Designing a minibinder against a SnoaL-like protein

How does a small helical protein hold on to a surface that is part oil and part charge? The target, a SnoaL-like domain-containing protein from Pseudonocardiaceae, offers phenylalanines, leucines and a methionine interspersed with acidic, basic and polar side chains. Covering the nonpolar groups can release ordered water, but burying a charge without a partner is costly.

The target sequence is MTATPETWIGRYYELCGAKDIDRAMEFWAPEGVLRFANFDPLVGRELIHSTLSELVNSWVKETHTLLNLWELTGGLVAFEMDVAFDRHDGQHVSVPGAAVCRVDGERFLEQRIYVDMAPVFAATAGV

The starting binder, 85 residues long, is QEFEEAERKLRAKAEKLPPALRPYAEELIEHLRRAARGEESFSKASDALQELRAAMQRLGFNADAWDFFFAALIVLVKLKFARRR

In silico complex, binder last:
Amino acid sequence: MTATPETWIGRYYELCGAKDIDRAMEFWAPEGVLRFANFDPLVGRELIHSTLSELVNSWVKETHTLLNLWELTGGLVAFEMDVAFDRHDGQHVSVPGAAVCRVDGERFLEQRIYVDMAPVFAATAGV
Amino acid sequence: QEFEEAERKLRAKAEKLPPALRPYAEELIEHLRRAARGEESFSKASDALQELRAAMQRLGFNADAWDFFFAALIVLVKLKFARRR
Repeated sequence: MTATPETWIGRYYELCGAKDIDRAMEFWAPEGVLRFANFDPLVGRELIHSTLSELVNSWVKETHTLLNLWELTGGLVAFEMDVAFDRHDGQHVSVPGAAVCRVDGERFLEQRIYVDMAPVFAATAGV
Repeated sequence: QEFEEAERKLRAKAEKLPPALRPYAEELIEHLRRAARGEESFSKASDALQELRAAMQRLGFNADAWDFFFAALIVLVKLKFARRR
């Protein structure tokens, strides 16, 4: 029996926030597709692994708070979250996000993340 | 070859950057080129990517800077991935 989507997706994001990308990849199908923000899809678990591993170097820590999650027919799951970032310059920034996923068991076949990362990379206040 | 196309796309995006960030973008492209040729470790390109991030947070930021940053990150990752077997 699989855990509920709220539980295993929550675990996935806890691993991502801790920068444990190796373990986070256990929640991806081998041919999984990640669509991040406005960028072209990342096809395949290995490319997703390498991309997330590089991307997490851009901040000290991230913390996800899953707000709402909806299970739909056909293996579709949608959810909202707040993502808090501790930046290398010592600032703390939070942005809202949402995702629409296709899942099978406890694995993403596809995840489309809607997020505006601009505040995370914005200039330090008082510039 | 395929890096040359990626480089061309990155340079086109770099033209949209705030002028203060352009030297950081050029440095990053140079490290990506050397890494792609096997002349340099990918860690140098990764360091340059994070130097650009730091410059964005210090000197100024816009949507074009974020677009360039992520595009360059993807080029770096795909180059590293292509060298695996």

All structures and outcomes here are model predictions, and none comes from an experiment. The binder meets the site with its third and fourth helices and the loop between them. Each trial is compared with the parent, the best design up to that point.

What happens with p.Phe61Tyr/p.Phe69Trp? The modelled interface improves greatly. The binder's loop residue Phe61 lay against target Ala118, Phe121 and Ala122. Tyr61 keeps Phe121, reaches Arg87 and Asp89, and hydrogen-bonds to the backbone of His88, plausibly because a hydroxyl-bearing ring suits this mixed surface. On the fourth helix, Trp69 meets target Leu55 where Phe69 met Phe121. The binder resettles, and its Arg53 gains a salt bridge to target Glu54. The credit cannot be divided, and both edits enter the parent.

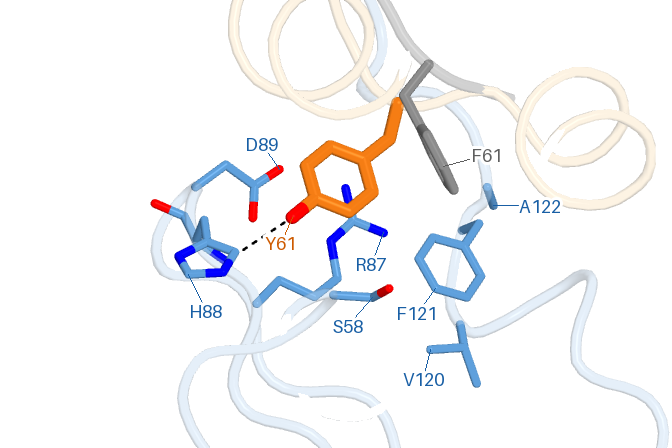
The p.Phe61Tyr edit near target Arg87, His88 and Phe121, with the old binder laid onto the new pose, the old side chain gray, the new one orange and target residues blue. Throughout, dashed lines are the polar contacts of just the one model drawn; a bond that most other predictions lack is treated as absent in the text.

How does p.Tyr61His/p.Phe70Lys fare? Predicted affinity is much lower. His61 loses the tyrosine's hydrogen bond and only grazes the target. Phe70, on the binder's fourth helix, sat among target Phe36, Phe39, Thr51 and Leu55. Of these, Lys70 keeps just Phe39, adding a hydrogen bond to Asn38 that probably repays little of the lost nonpolar burial.

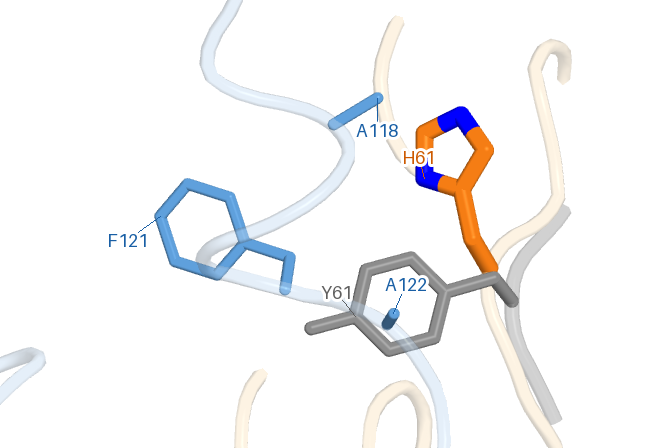
The p.Tyr61His edit near target Ala118, Phe121 and Ala122, with the old binder laid onto the new pose.

What about p.Asp67Leu/p.Ile74Arg, both on the fourth helix? The pair is predicted to be very damaging. Asp67 touched target Phe39, yet the greasier Leu67 finds no lasting partner. Ile74 covered target Phe39 and Leu42, whereas Arg74 lies by Asp40 without a salt bridge. The binder moves, perhaps because that nonpolar patch has lost its cover.

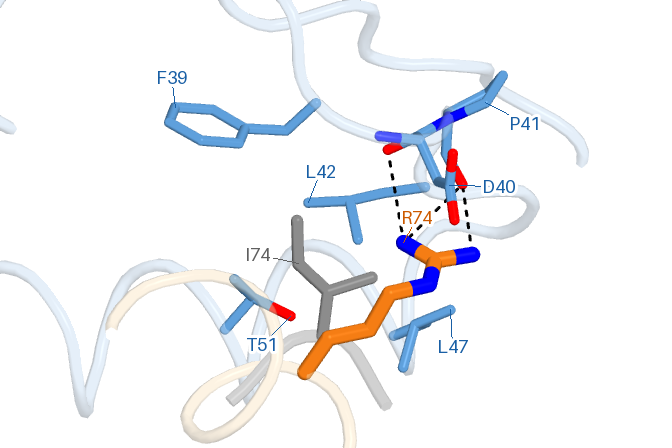
The p.Ile74Arg edit near target Phe39, Asp40 and Leu42.

Where does p.Gln57Leu/p.Phe70Arg lead? It underperforms badly in silico. On the third helix, Leu57 trades the glutamine's contact with target His88 for Asp89 and Phe121 as the binder shifts. Arg70 behaves like the lysine, bonding to target Asn38 and keeping Phe39 while leaving Phe36, Thr51 and Leu55. The repetition suggests that a charge is ill suited to this pocket.

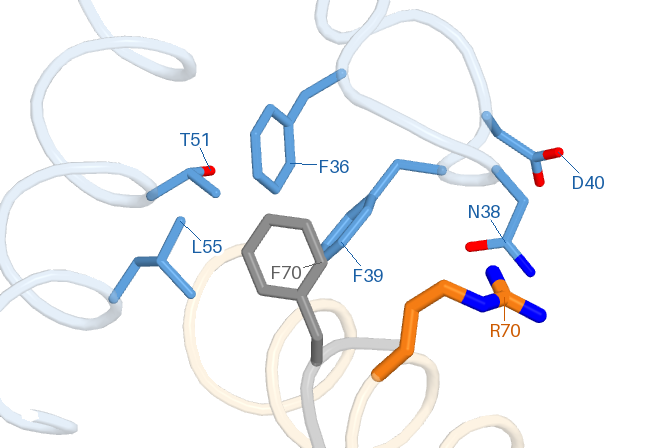
The p.Phe70Arg edit among target Phe36, Asn38, Phe39 and Leu55.

What does p.Tyr61Asp/p.Phe81Ser do? The modelled interface deteriorates sharply. Asp61 forms a salt bridge with target Arg87, but it also sits near the like charge of Asp89 and loses the hydrogen bond to His88. Late in the fourth helix, Phe81 spanned target Glu46, Leu47 and Ser50, and little Ser81 reaches only Leu47. Either repulsion or lost coverage could be responsible.

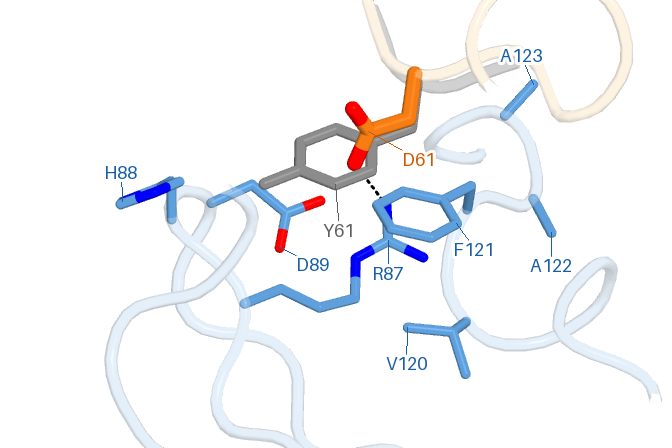
The p.Tyr61Asp edit near target Arg87, Asp89 and Phe121.

And p.Ala71Ser/p.Phe81Arg? Predicted affinity falls a long way. Ala71, on the fourth helix, rested against target Phe39, while Ser71 merely brushes Asp40. Arg81 pairs with target Glu46 but gives up Leu47 and Ser50, and the binder is displaced. A salt bridge at the edge of an interface competes with water, so it may be a poor exchange for a broad ring.

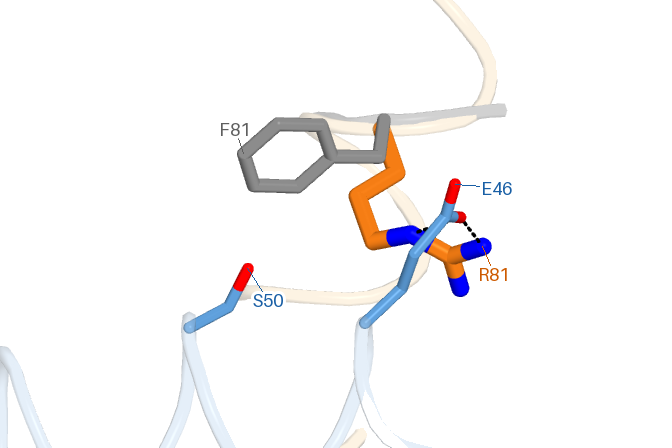
The p.Phe81Arg edit beside target Glu46 and Ser50, with the old binder laid onto the new pose.

What follows from p.Lys9Leu/p.Phe81Leu? This variant falls far behind the parent in silico. Lys9, on the first helix, had only a glancing contact with target Asp40, and Leu9 has no stable one. Leu81 retains all the phenylalanine's partners. The binder shifts and its Arg53 lets go of target Glu54, but the small changes at the edited positions do not explain why.

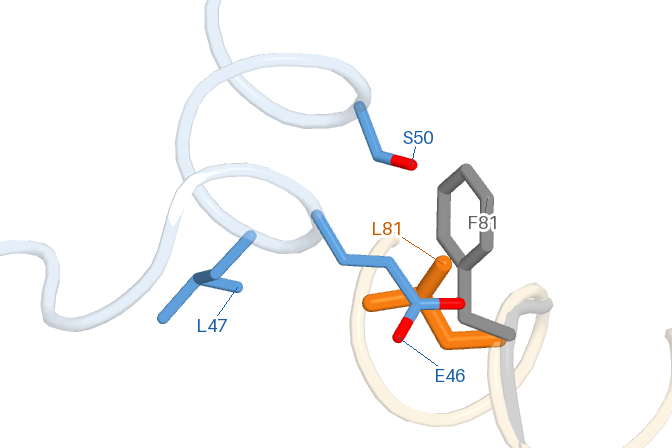
The p.Phe81Leu edit beside target Glu46, Leu47 and Ser50, with the old binder laid onto the new pose.

What does p.Gln57Ile/p.Phe81Leu give? It is predicted to be tolerated, with no clear gain, so the parent stays. Ile57 touches target His88 as the glutamine did, and Leu81 holds Glu46 and Leu47, though not Ser50. Leucine can therefore serve here in at least one setting. That casts suspicion on p.Lys9Leu in the previous trial, although Ile57 could be compensating.

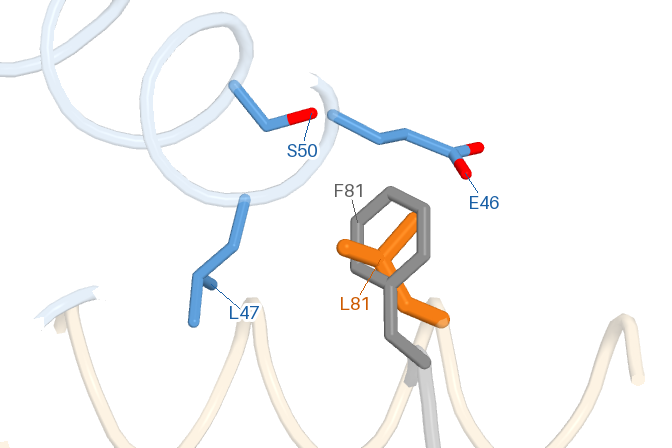
The p.Phe81Leu edit with target Glu46, Leu47 and Ser50.

How does the complex respond to p.Tyr61Arg/p.Lys78Arg? Its computed affinity is far lower. Arg61 leaves the tyrosine's place by target Arg87 and His88 for a salt bridge with Asp116. Lys78, on the fourth helix, had a salt bridge to target Asp40 and a hydrogen bond to the backbone of Pro41. Arg78 makes neither and lies against Leu47 in a shifted complex. Keeping a charge does not guarantee keeping its geometry.

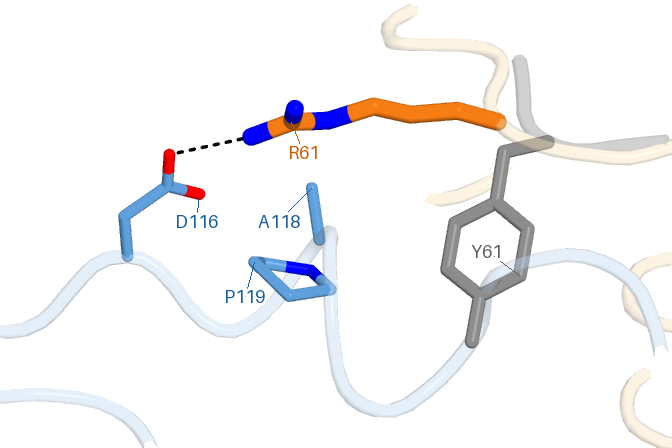
The p.Tyr61Arg edit near target Asp116, Ala118 and Pro119, with the old binder laid onto the new pose.

What comes of p.Tyr61Leu/p.Ala71Trp? The edits are predicted to be strongly damaging. Leu61 retains only target Arg87, lacking both the ring and the hydroxyl of tyrosine. Trp71 keeps the alanine's contact with target Phe39 and adds Asp40, while binder Asp67 comes away from Phe39. The added bulk may crowd this target loop, or simply fail to offset the loss of Tyr61.

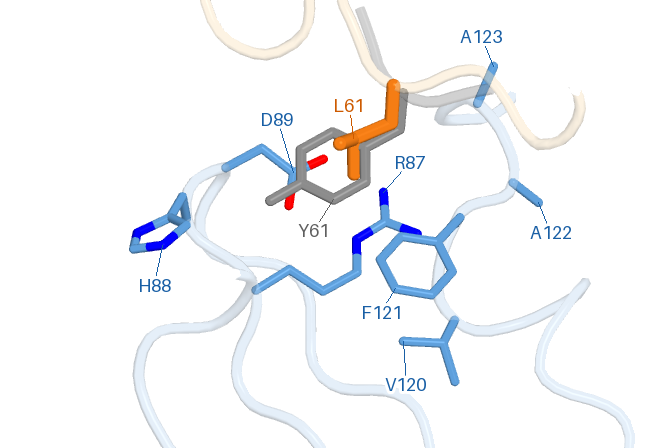
The p.Tyr61Leu edit near target Arg87, His88 and Phe121.

How about p.Phe70Ile/p.Lys78His? The design underperforms severely in silico. No reliable placement emerges for it, so its new contacts cannot be read. The edits remove the ring that lay against target Phe36 and Phe39 and the amine that paired with Asp40, and short, branched isoleucine and mostly neutral histidine may be unable to stand in for them.

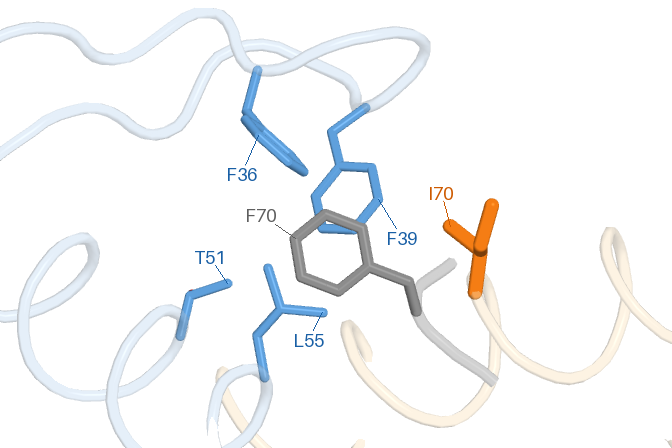
The p.Phe70Ile edit with target Phe36, Phe39, Thr51 and Leu55.

What is the effect of p.Trp69Lys/p.Phe70Tyr? The modelled interface deteriorates markedly. Trp69 covered target Leu55, whereas Lys69 hardly reaches Ser58. Tyr70 keeps the phenylalanine's partners, but binder Lys78 loses its salt bridge to target Asp40. Losing the tryptophan is the more visible change, though a hydroxyl buried in a largely nonpolar pocket could also carry a cost.

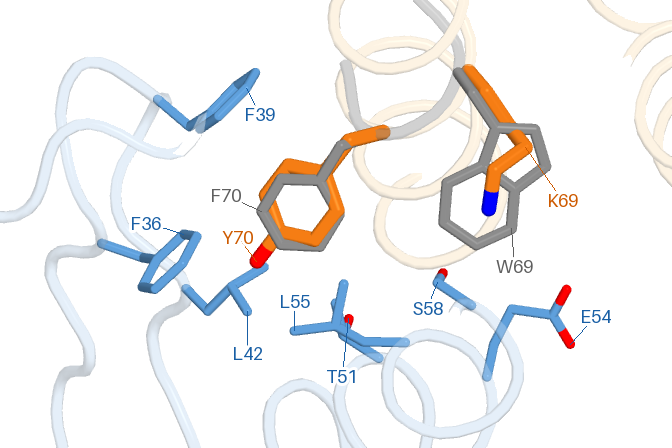
The p.Trp69Lys/p.Phe70Tyr edits near target Phe36, Phe39, Leu55 and Ser58.

What should we expect of p.Ala71Tyr/p.Lys78Phe? Predicted affinity drops steeply. The binder's position becomes too uncertain for contacts to be assigned. Phenylalanine cannot reproduce the lysine's polar bonds to target Asp40 and Pro41, and tyrosine may be too large for the alanine's place beside Phe39, but both explanations are conjecture.

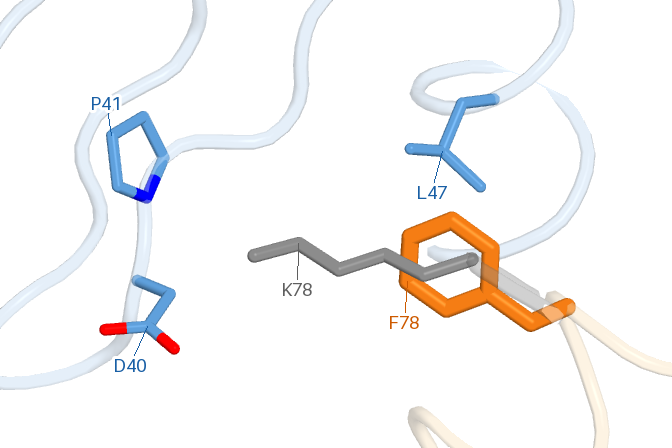
The p.Lys78Phe edit near target Asp40, Pro41 and Leu47.

Where does p.Gln57Tyr/p.Phe81Tyr stand? It is predicted to be highly damaging. The parent's Gln57 touched target His88 and its Phe81 covered Glu46, Leu47 and Ser50, but the variant finds no dependable docking arrangement. Extra bulk at one position or an extra hydroxyl at the other might interfere, and there are no new contacts to tell us which.

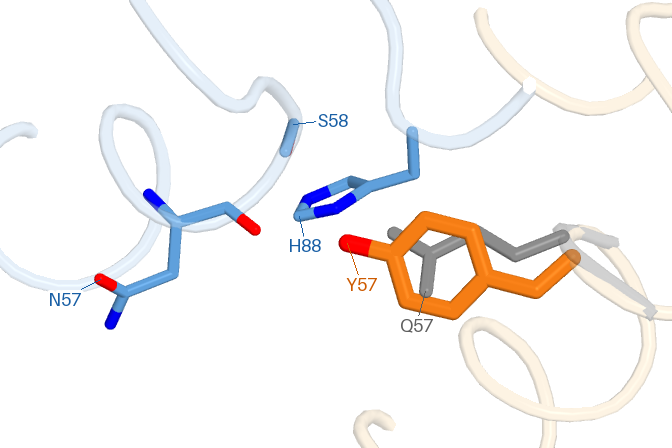
The p.Gln57Tyr edit near target Asn57, Ser58 and His88, with the variant laid onto the earlier design's pose.

What happens with p.Gln57Pro/p.Trp66Phe? The pair is predicted to be advantageous, and both edits pass into the parent. Pro57 still touches target His88. Phe66, early in the fourth helix, keeps the tryptophan's partners, target Phe39, Leu55, Met117 and Phe121. The smaller ring may fit more comfortably, or proline may reshape the end of the third helix, but the contacts do not explain the gain. Binder Arg53 even loses its bonds to target Glu54, so these appear dispensable.

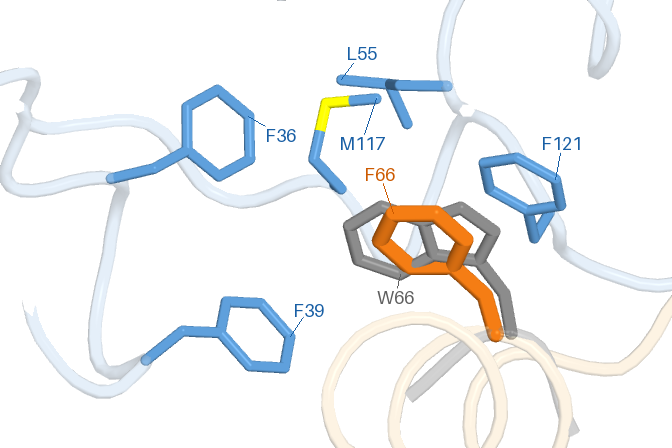
The p.Trp66Phe edit among target Phe39, Leu55, Met117 and Phe121.

How does p.Arg53Lys/p.Phe81Met compare with this parent? It underperforms by a wide margin in silico. On the third helix, Arg53 lay along target Asn57 and Ser58. Lys53 leaves Asn57, hydrogen-bonds to the backbone of Ser58 and touches Phe121. Met81 keeps the phenylalanine's partners. Little is visibly lost, so the size of the decline is unexplained.

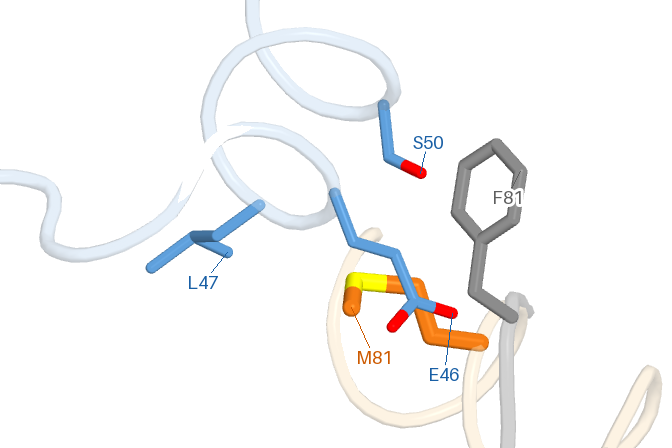
The p.Phe81Met edit beside target Glu46, Leu47 and Ser50, with the old binder laid onto the new pose.

What about p.Phe70Met/p.Phe81Ile? The modelled interface is much poorer. Met70 holds target Phe39 and Leu55 but loses Phe36 and Thr51, while Ile81 holds Glu46 and Leu47 but loses Ser50. Both side chains remain nonpolar, which suggests that shape and reach matter as well.

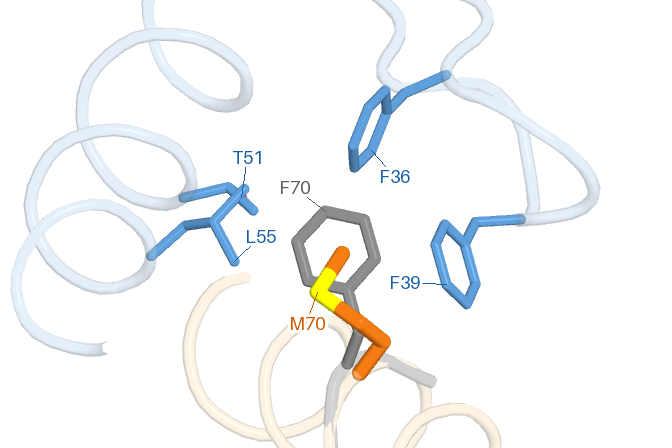
The p.Phe70Met edit among target Phe36, Phe39, Thr51 and Leu55.

And what of p.Phe70Met/p.Ala71Ser? Predicted affinity is about unchanged, and the parent is retained. This time Met70 reaches target Phe36 as well as Phe39 and Leu55, while Ser71 only skims Phe39. Since both edits can be accommodated together, the losses in their earlier pairings may owe more to Ile81 and Arg81, though the backgrounds differ.

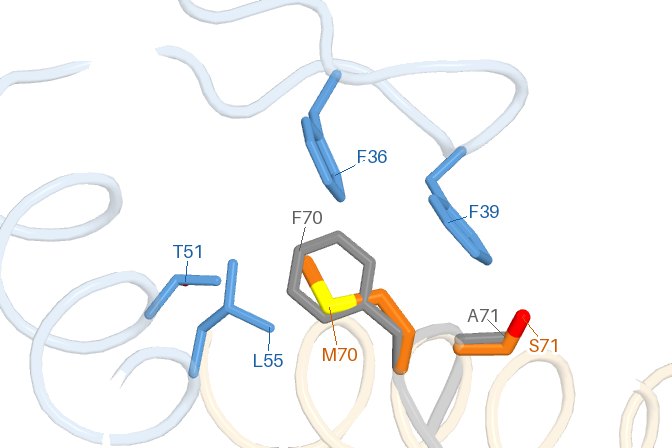
The p.Phe70Met/p.Ala71Ser edits near target Phe36, Phe39 and Leu55.

What does p.Gln50Arg/p.Leu73Asn bring? The modelled interface deteriorates drastically. The binder cannot be placed with confidence. Its Gln50, on the third helix, had scarcely met target Glu54, while Leu73, on the fourth, lay against Thr51 and Glu54. A short polar asparagine may be unable to fill the leucine's place, but the arginine cannot be cleared of blame.

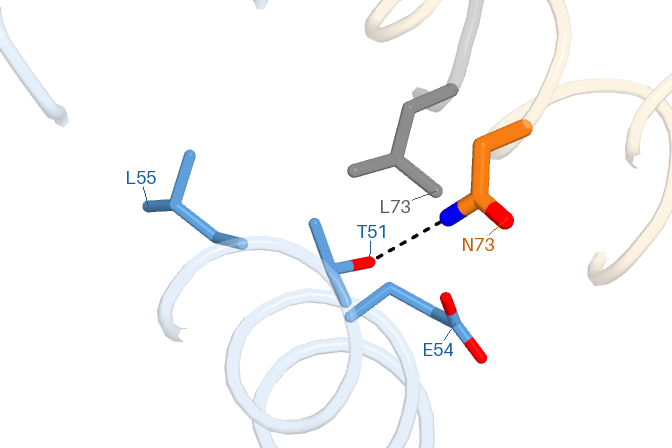
The p.Leu73Asn edit near target Thr51, Glu54 and Leu55.

The best design overall carries p.Gln57Pro/p.Phe61Tyr/p.Trp66Phe/p.Phe69Trp. It far outperforms the start in silico, and its interface is predicted with confidence.

Its sequence is QEFEEAERKLRAKAEKLPPALRPYAEELIEHLRRAARGEESFSKASDALQELRAAMPRLGYNADAFDFWFAALIVLVKLKFARRR

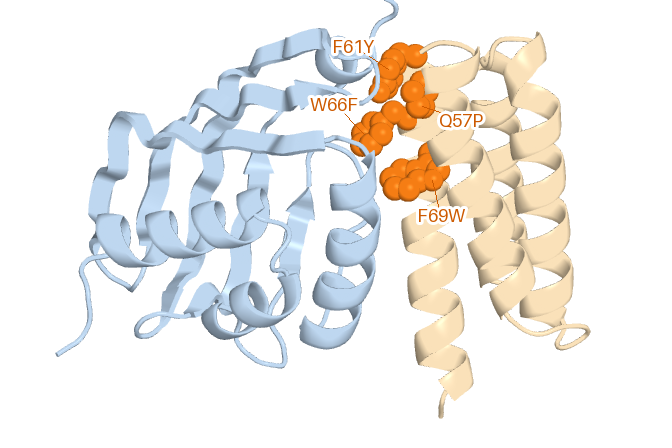
The whole final complex, with the target pale blue, the binder pale orange and side chains that differ from the start as orange spheres.

So what does this target want from a binder? The predictions favor a nonpolar face on the fourth helix, with Phe66, Trp69 and Phe70 covering the patch formed by target Phe36, Phe39, Leu55, Met117 and Phe121. Binder Leu73, Ile74, Val77 and Phe81 extend that face along the target's helix and neighboring loop. Methionine at binder position 70 and leucine at 81 are each tolerated in one pairing, without a gain.

At the polar margins, the predictions favor binder Tyr61, with its ring against target Phe121 and a hydrogen bond to the backbone of His88, and binder Lys78 beside target Asp40 and Pro41. They also favor keeping the binder's Arg53, Pro57 and a small residue at 71. They disfavor designs with charges at binder positions 69, 70, 74 or 81, large rings at 71, or replacements for Tyr61 or Lys78, including those that gain a salt bridge at the expense of nonpolar contact. Because every edit came with a partner, these preferences for single positions remain inferences.